The target was PTS lactose/cellobiose transporter subunit IIA, from Entomoplasmatales.

Target sequence: MKEINFEEISFGIITYAGMAKSNALIAIKSAKEGKTIDANNLIAEAEQNIIEAEKQHMTIIQEEVQGTKHQIPVLFMHAEDQMMTAQMVIELAKEFIELYDKLLAKKVLD

Starting minibinder: SIFRLTARMMRRLERALPRVPKPSPGDRALVEAEIAQFESAARFVAGLDVLSPELRRGAVAQLRAQARIYRLLLRREQ

Here is the predicted structure of the unmutated complex.
């Protein structure tokens, strides 16, 4: 009979969300340098890291569906806000990558 | 839209607030720092004219909602 280890799961979520944010920020830099393929690969990596964070999160959701109502540690609230923030950062990064790609395409045609 | 997903997560978290223990002094400091960071980020994103209006508005709304949830936690003091 396993009990939920909120601390372990929360640190896992925070780690994967942090990696996703780092990937997204580096992707913006790569796009600014004209390395569009590298930028897109980093975004794909960021999205995979978010998927891993979501898997960790789902293990807690599944336990709650099965009837156990746990106290929610502040660390877990933090993990959830990091996951949501990482998703947003990925979407912002995609906008910057598209902008740099359009700017580079305009330069080539000119 | 990612904002639909995160809004759902935030509604679940808000309903779960009664199950969050009263913050310790260290947890209170963390929560206050999180509020400040989300509010500062919202002001920064609100000024990013390069973003589409939809993304900018959605991101600002999400960041403000994240700060609001933490303010509700602190206000509950039990």

Every structure and binding outcome here was predicted by computer, and none was measured.

The first mutant carried V31K, in the binder's second helix, where valine only grazed the target's Val74. The predicted effect was negative. Lysine made just glancing contact with target Val74 and His78, and the binder's Tyr70 lost its hydrogen bond to the His78 backbone. The long, charged side chain may have disturbed its neighbours without finding a partner.

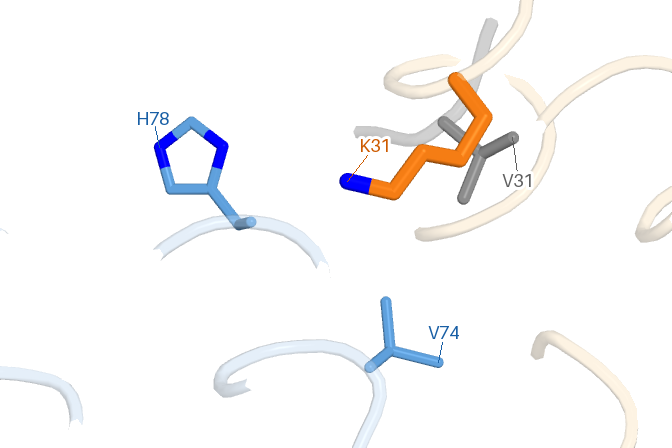
V31K, with the old side chain in gray, the new one in orange, and target Val74 and His78 in blue. Each close-up shows one of several predicted models, with close polar atoms joined by dashes; the discussion ignores those that don't recur across predictions.

Next came V20T with D27W. The binder's Val20, in the loop after the first helix, lay against target Ile72 and Met77, while its Asp27, in the second helix, touched target Val74. This mutant was expected to be a much weaker binder than the incumbent, still the starting design. Threonine traded Ile72 for Val74, and tryptophan stayed on Val74. A hydroxyl may have suited this greasy patch poorly, though either edit could have been responsible.

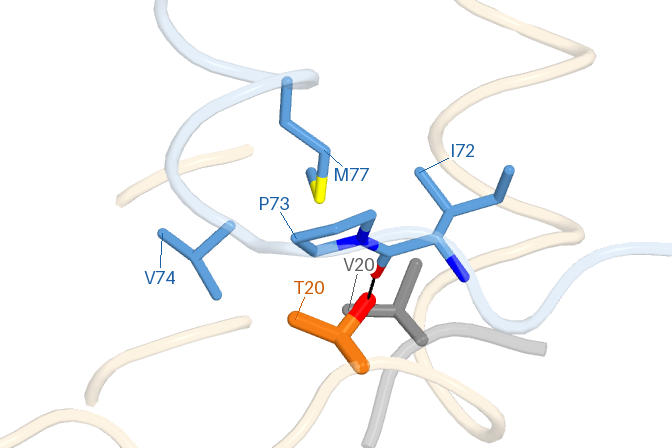
V20T beside target Ile72, Pro73, Val74 and Met77.

L17K and I69L changed the first and third helices, where Leu17 rested on the target's Met77 and Ile69 brushed it. The predicted effect was strongly negative. The mutant could not be placed reliably on the target, so there were no new contacts to read. Putting a charge against methionine was a plausible cause, but the edits were not separated.

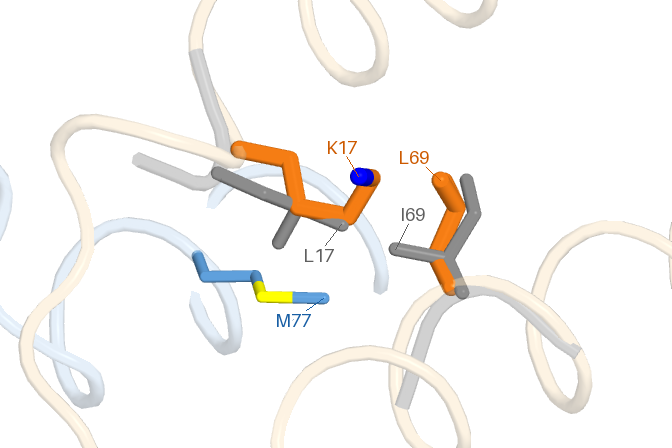
L17K and I69L around target Met77.

R19K altered the end of the first helix. Arg19 formed a salt bridge with target Glu64, leaned on Lys69 and Ile72, and hydrogen-bonded to the backbones of His70 and Ile72. A weaker binder was expected. Lysine kept the salt bridge and the Ile72 contacts but lost His70 and Lys69, suggesting that arginine's reach and branched hydrogen-bonding group mattered beyond its charge.

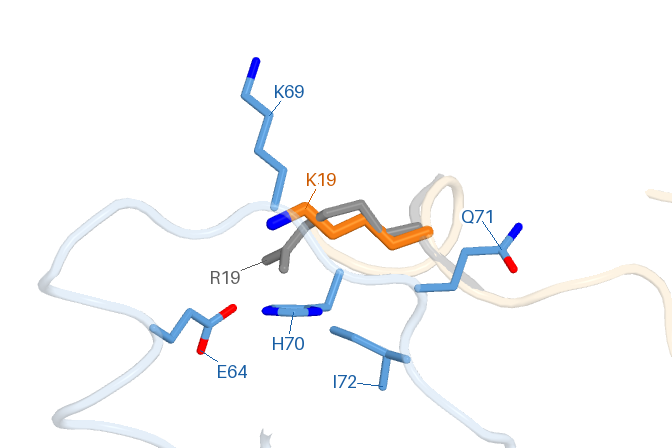
R19K with target Glu64 and Lys69 through Ile72.

Another mutant paired R12Q with Q62I. Arg12, in the first helix, made a salt bridge to target Glu80, hydrogen-bonded to His57 and touched Ile61. Gln62, in the third, bonded to the backbone of target Met84. Together they had a large negative predicted effect. The binder's Gln12 found no lasting partner, and its Ile62 lay against target Met88 without the hydrogen bond. Removing polar links from both helices probably explained the drop.

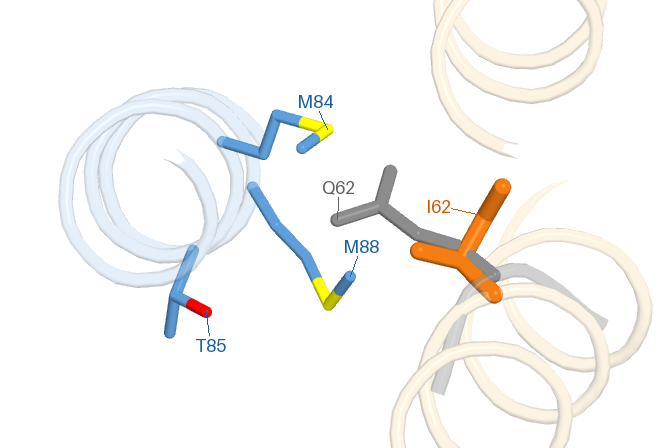
Q62I near target Met84, Thr85 and Met88.

Q62I was also combined with R19Y, replacing both the glutamine bonded to target Met84 and the arginine that reached target Glu64 and His70. This mutant was expected to bind more weakly. Ile62 again met the target's Met88. Tyrosine kept target Lys69 and the Ile72 backbone bond but gave up Glu64 and His70. The binder's Arg12 picked up Glu64, apparently without making good the losses.

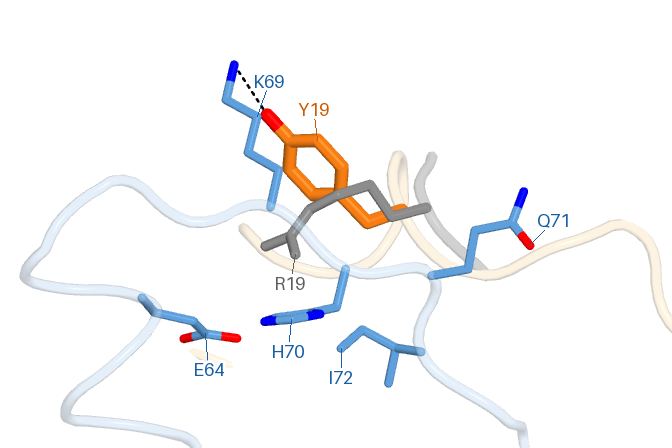
R19Y with target Glu64 and Lys69 through Ile72.

Q62L changed only the glutamine bonded to the target's Met84 backbone. Its predicted effect was negative. Leucine scarcely reached target Met84 and Met88, and the binder's Gln66 lost its hydrogen bond to target Thr85. Even among methionines, an amide able to bond to the backbone seemed more useful than a hydrocarbon.

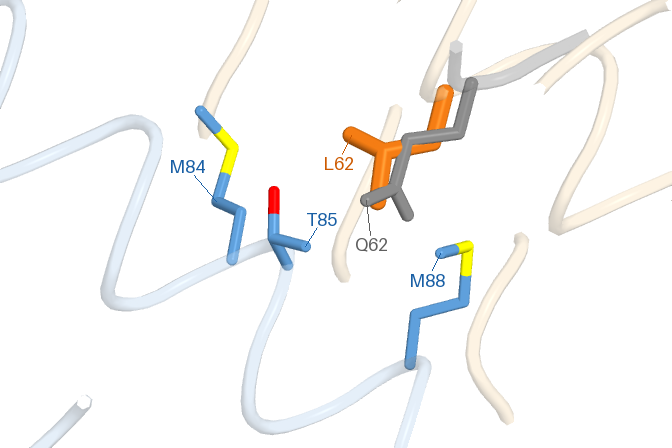
Q62L near target Met84, Thr85 and Met88.

V20L enlarged the loop valine that sat against target Ile72 and Met77. The result was expected to be a far weaker binder. Leucine kept only Ile72, and the binder's neighbouring Arg19 lost its bonds to the target backbone at His70 and Ile72. The extra bulk probably pushed this stretch out of alignment.

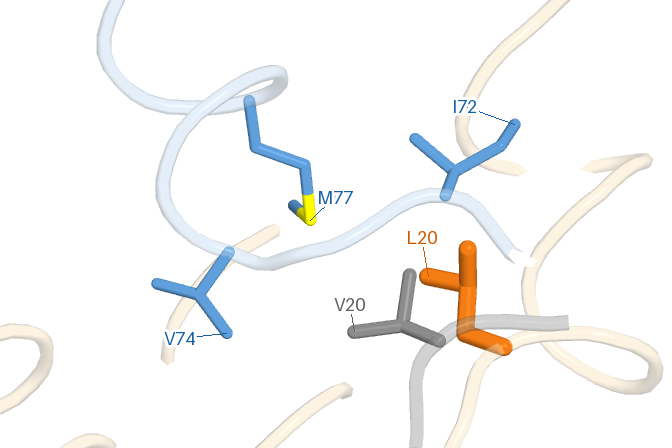
V20L beside target Ile72, Val74 and Met77.

With Q62V, a short, branched residue replaced the glutamine that bonded to target Met84. The predicted effect was negative. Valine only skimmed target Met88. Like leucine and isoleucine, it had no side-chain hydrogen bond to offer, which was the likeliest common thread at this position.

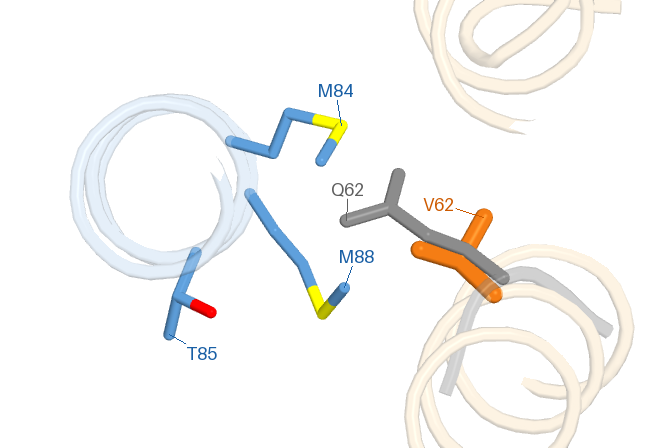
Q62V near target Met84, Thr85 and Met88.

D27E lengthened the second-helix aspartate that touched the target's Val74. The predicted effect was positive, and this mutant became the incumbent. Glutamate still touched Val74, while the binder's Gln66 gained contact with target Met84. The added methylene may have improved the fit, although the contacts offered no clear explanation.

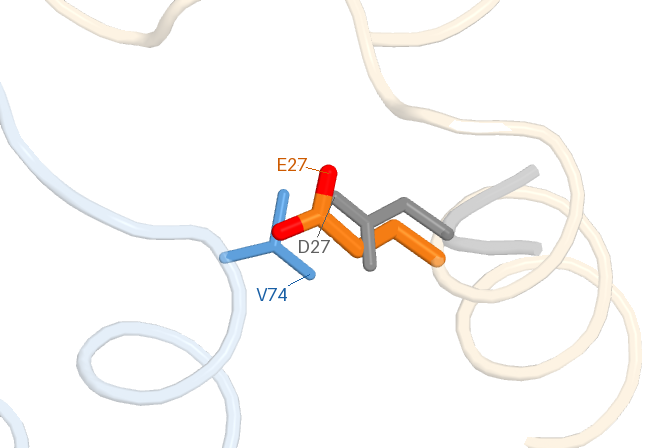
D27E next to target Val74.

On that background, L13I reshaped a first-helix residue that rested on target Met77. The mutant was expected to be a stronger binder, and the edit was carried forward. Isoleucine lay against target Glu80 instead, and the binder's Met9 reached target His57. Branching closer to the backbone may have let the helix settle more snugly.

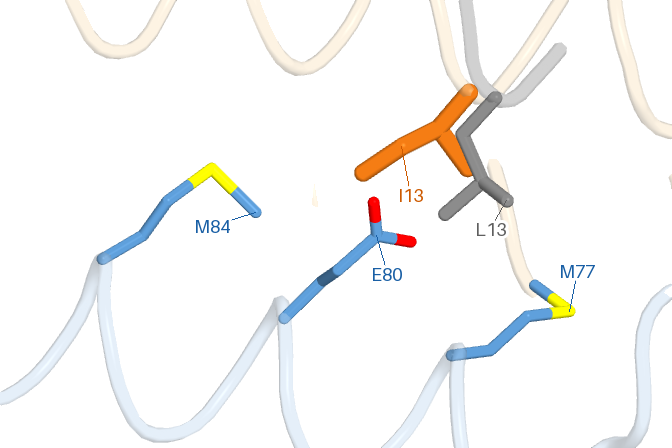
L13I among target Met77, Glu80 and Met84.

P21G and Y70W arrived together. The binder's loop residue Pro21 touched target Gln71, and its third-helix Tyr70 lay on target Met77 and Asp81, hydrogen-bonding to the latter. Their predicted effect was positive, so both joined the incumbent. Glycine formed a main-chain hydrogen bond with target Ile72, plausibly because it has the backbone NH and flexibility that proline lacks. Tryptophan kept tyrosine's contacts and spread onto target Val74 and His78. Either edit could have supplied the gain.

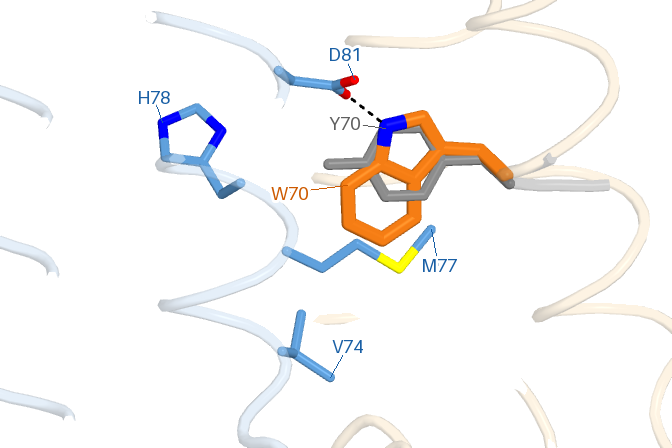
Y70W with target Val74, Met77, His78 and Asp81.

L5F put a ring early in the first helix, where leucine had faint contact with target Glu54 and Gln87. Predicted binding was essentially unchanged, and the incumbent stayed. Phenylalanine settled against Gln87, but covering that polar side chain apparently added little.

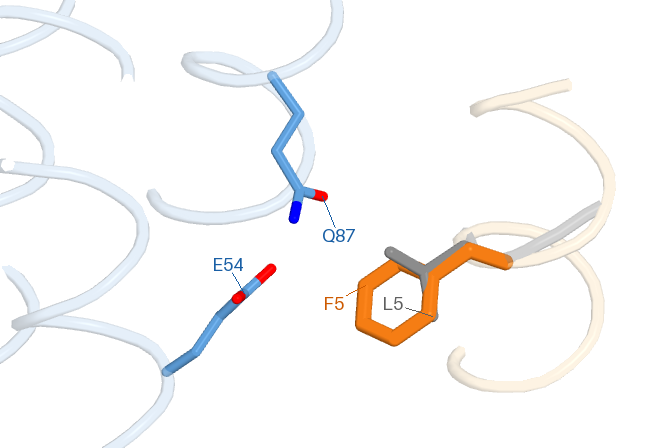
L5F near target Glu54 and Gln87.

E34G removed a second-helix side chain that touched and hydrogen-bonded to target His78 while sitting near the like charge of target Asp81. This was expected to be a weaker binder. Glycine held no stable contact, and the binder's Gln66 lost a hydrogen bond to Asp81. Leaving His78 uncovered, and perhaps loosening the helix, seemed to outweigh any relief from repulsion.

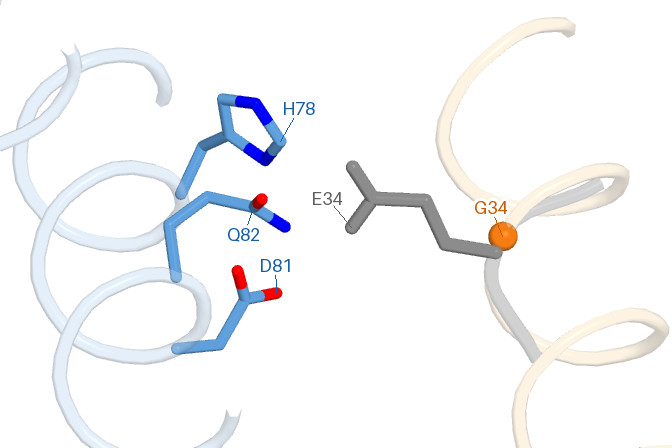
E34G with target His78, Asp81 and Gln82.

E34F replaced the same partner of target His78, alongside L51M at a loop leucine that contacted target Leu92 and Phe96. The predicted effect was about neutral, and neither edit was kept. Phenylalanine lay against His78 without a hydrogen bond, and methionine touched target Glu95 and Phe96. Covering His78 may have been enough, though the edits could also have offset each other.

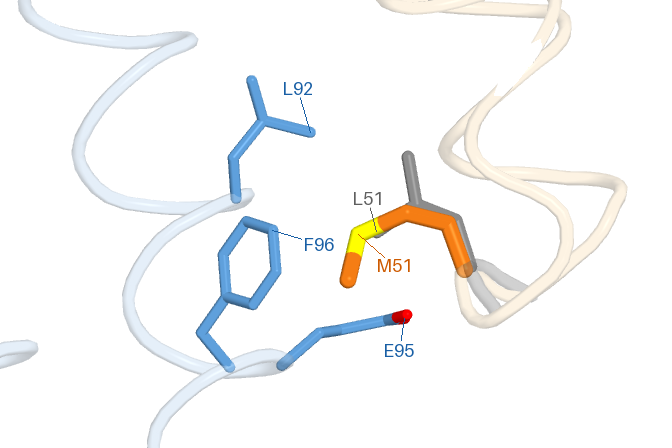
L51M beside target Leu92, Glu95 and Phe96.

W70L shrank the tryptophan that spanned target Val74, Met77, His78 and Asp81. The mutant was expected to bind about as well as the incumbent, which remained in place. Leucine hardly reached Met77 and Asp81, but the binder's Leu73 regained target Met77 and its Gln66 met target Met84. Those shifts may have compensated. The result also hinted that the earlier gain owed something to P21G, which was never tried alone.

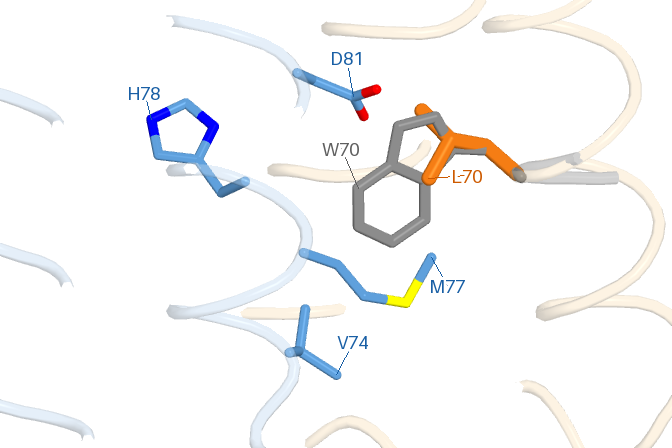
W70L with target Val74, Met77, His78 and Asp81.

A59F enlarged a third-helix alanine that sat against the target's Met88. Here the predicted effect was negative. Phenylalanine touched target Met88 and Glu91, but the binder's Ser52 lost its hydrogen bonds to target Glu95, and its Leu51 left target Phe96. The ring probably displaced the nearby binder loop.

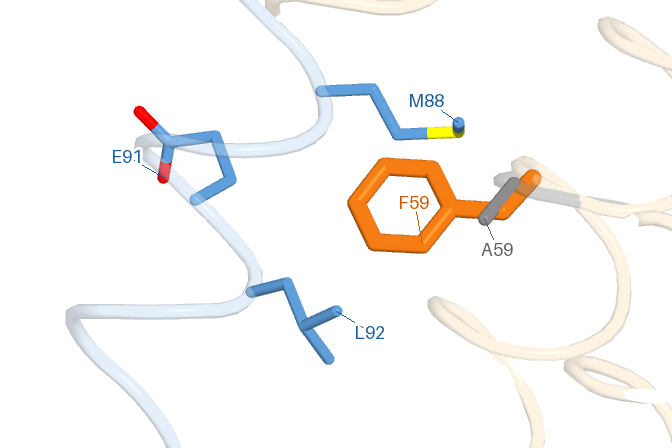
A59F among target Met88, Glu91 and Leu92.

The best design overall therefore carried L13I, P21G, D27E and Y70W. It was expected to be a much stronger binder than the start, and its interface was modelled with confidence.

Final sequence: SIFRLTARMMRRIERALPRVGKPSPGERALVEAEIAQFESAARFVAGLDVLSPELRRGAVAQLRAQARIWRLLLRREQ

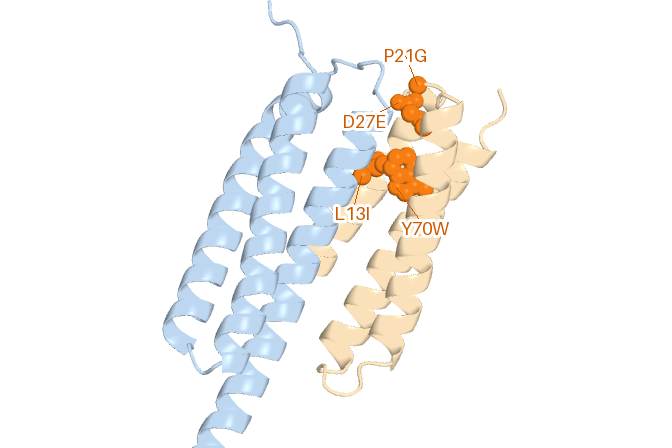
The final complex, with the target in pale blue, the binder in pale orange, and the side chains that differ from the start as orange spheres.

So what did this target want? The predictions favored hydrophobic cover for its methionines: binder Ile13, Leu17 and Val20 on Met77, binder Met9 and Met10 on Met84, and binder Ala59 and Leu63 on Met88. Shape mattered within that surface, with isoleucine preferred to leucine at binder position 13, valine to leucine at 20, and alanine to phenylalanine at 59.

They also favored hydrogen bonds to the target's backbone, from binder Arg19, Gln62 and possibly Gly21. Glutamate did better than aspartate at binder position 27, and position 34 seemed to need a side chain that reached target His78. The binder's Arg12 looked worth keeping, although it was changed only in a pair and touched just target Ile61 in the final model. Binder positions 5 and 70 were more tolerant, accepting either leucine or an aromatic residue.

The predictions argued against lysine at binder positions 19 and 31, and probably 17, against aliphatic replacements for Gln62, against glycine at 34, and against extra bulk at 20 or 59, where a larger side chain came at the expense of hydrogen bonds nearby.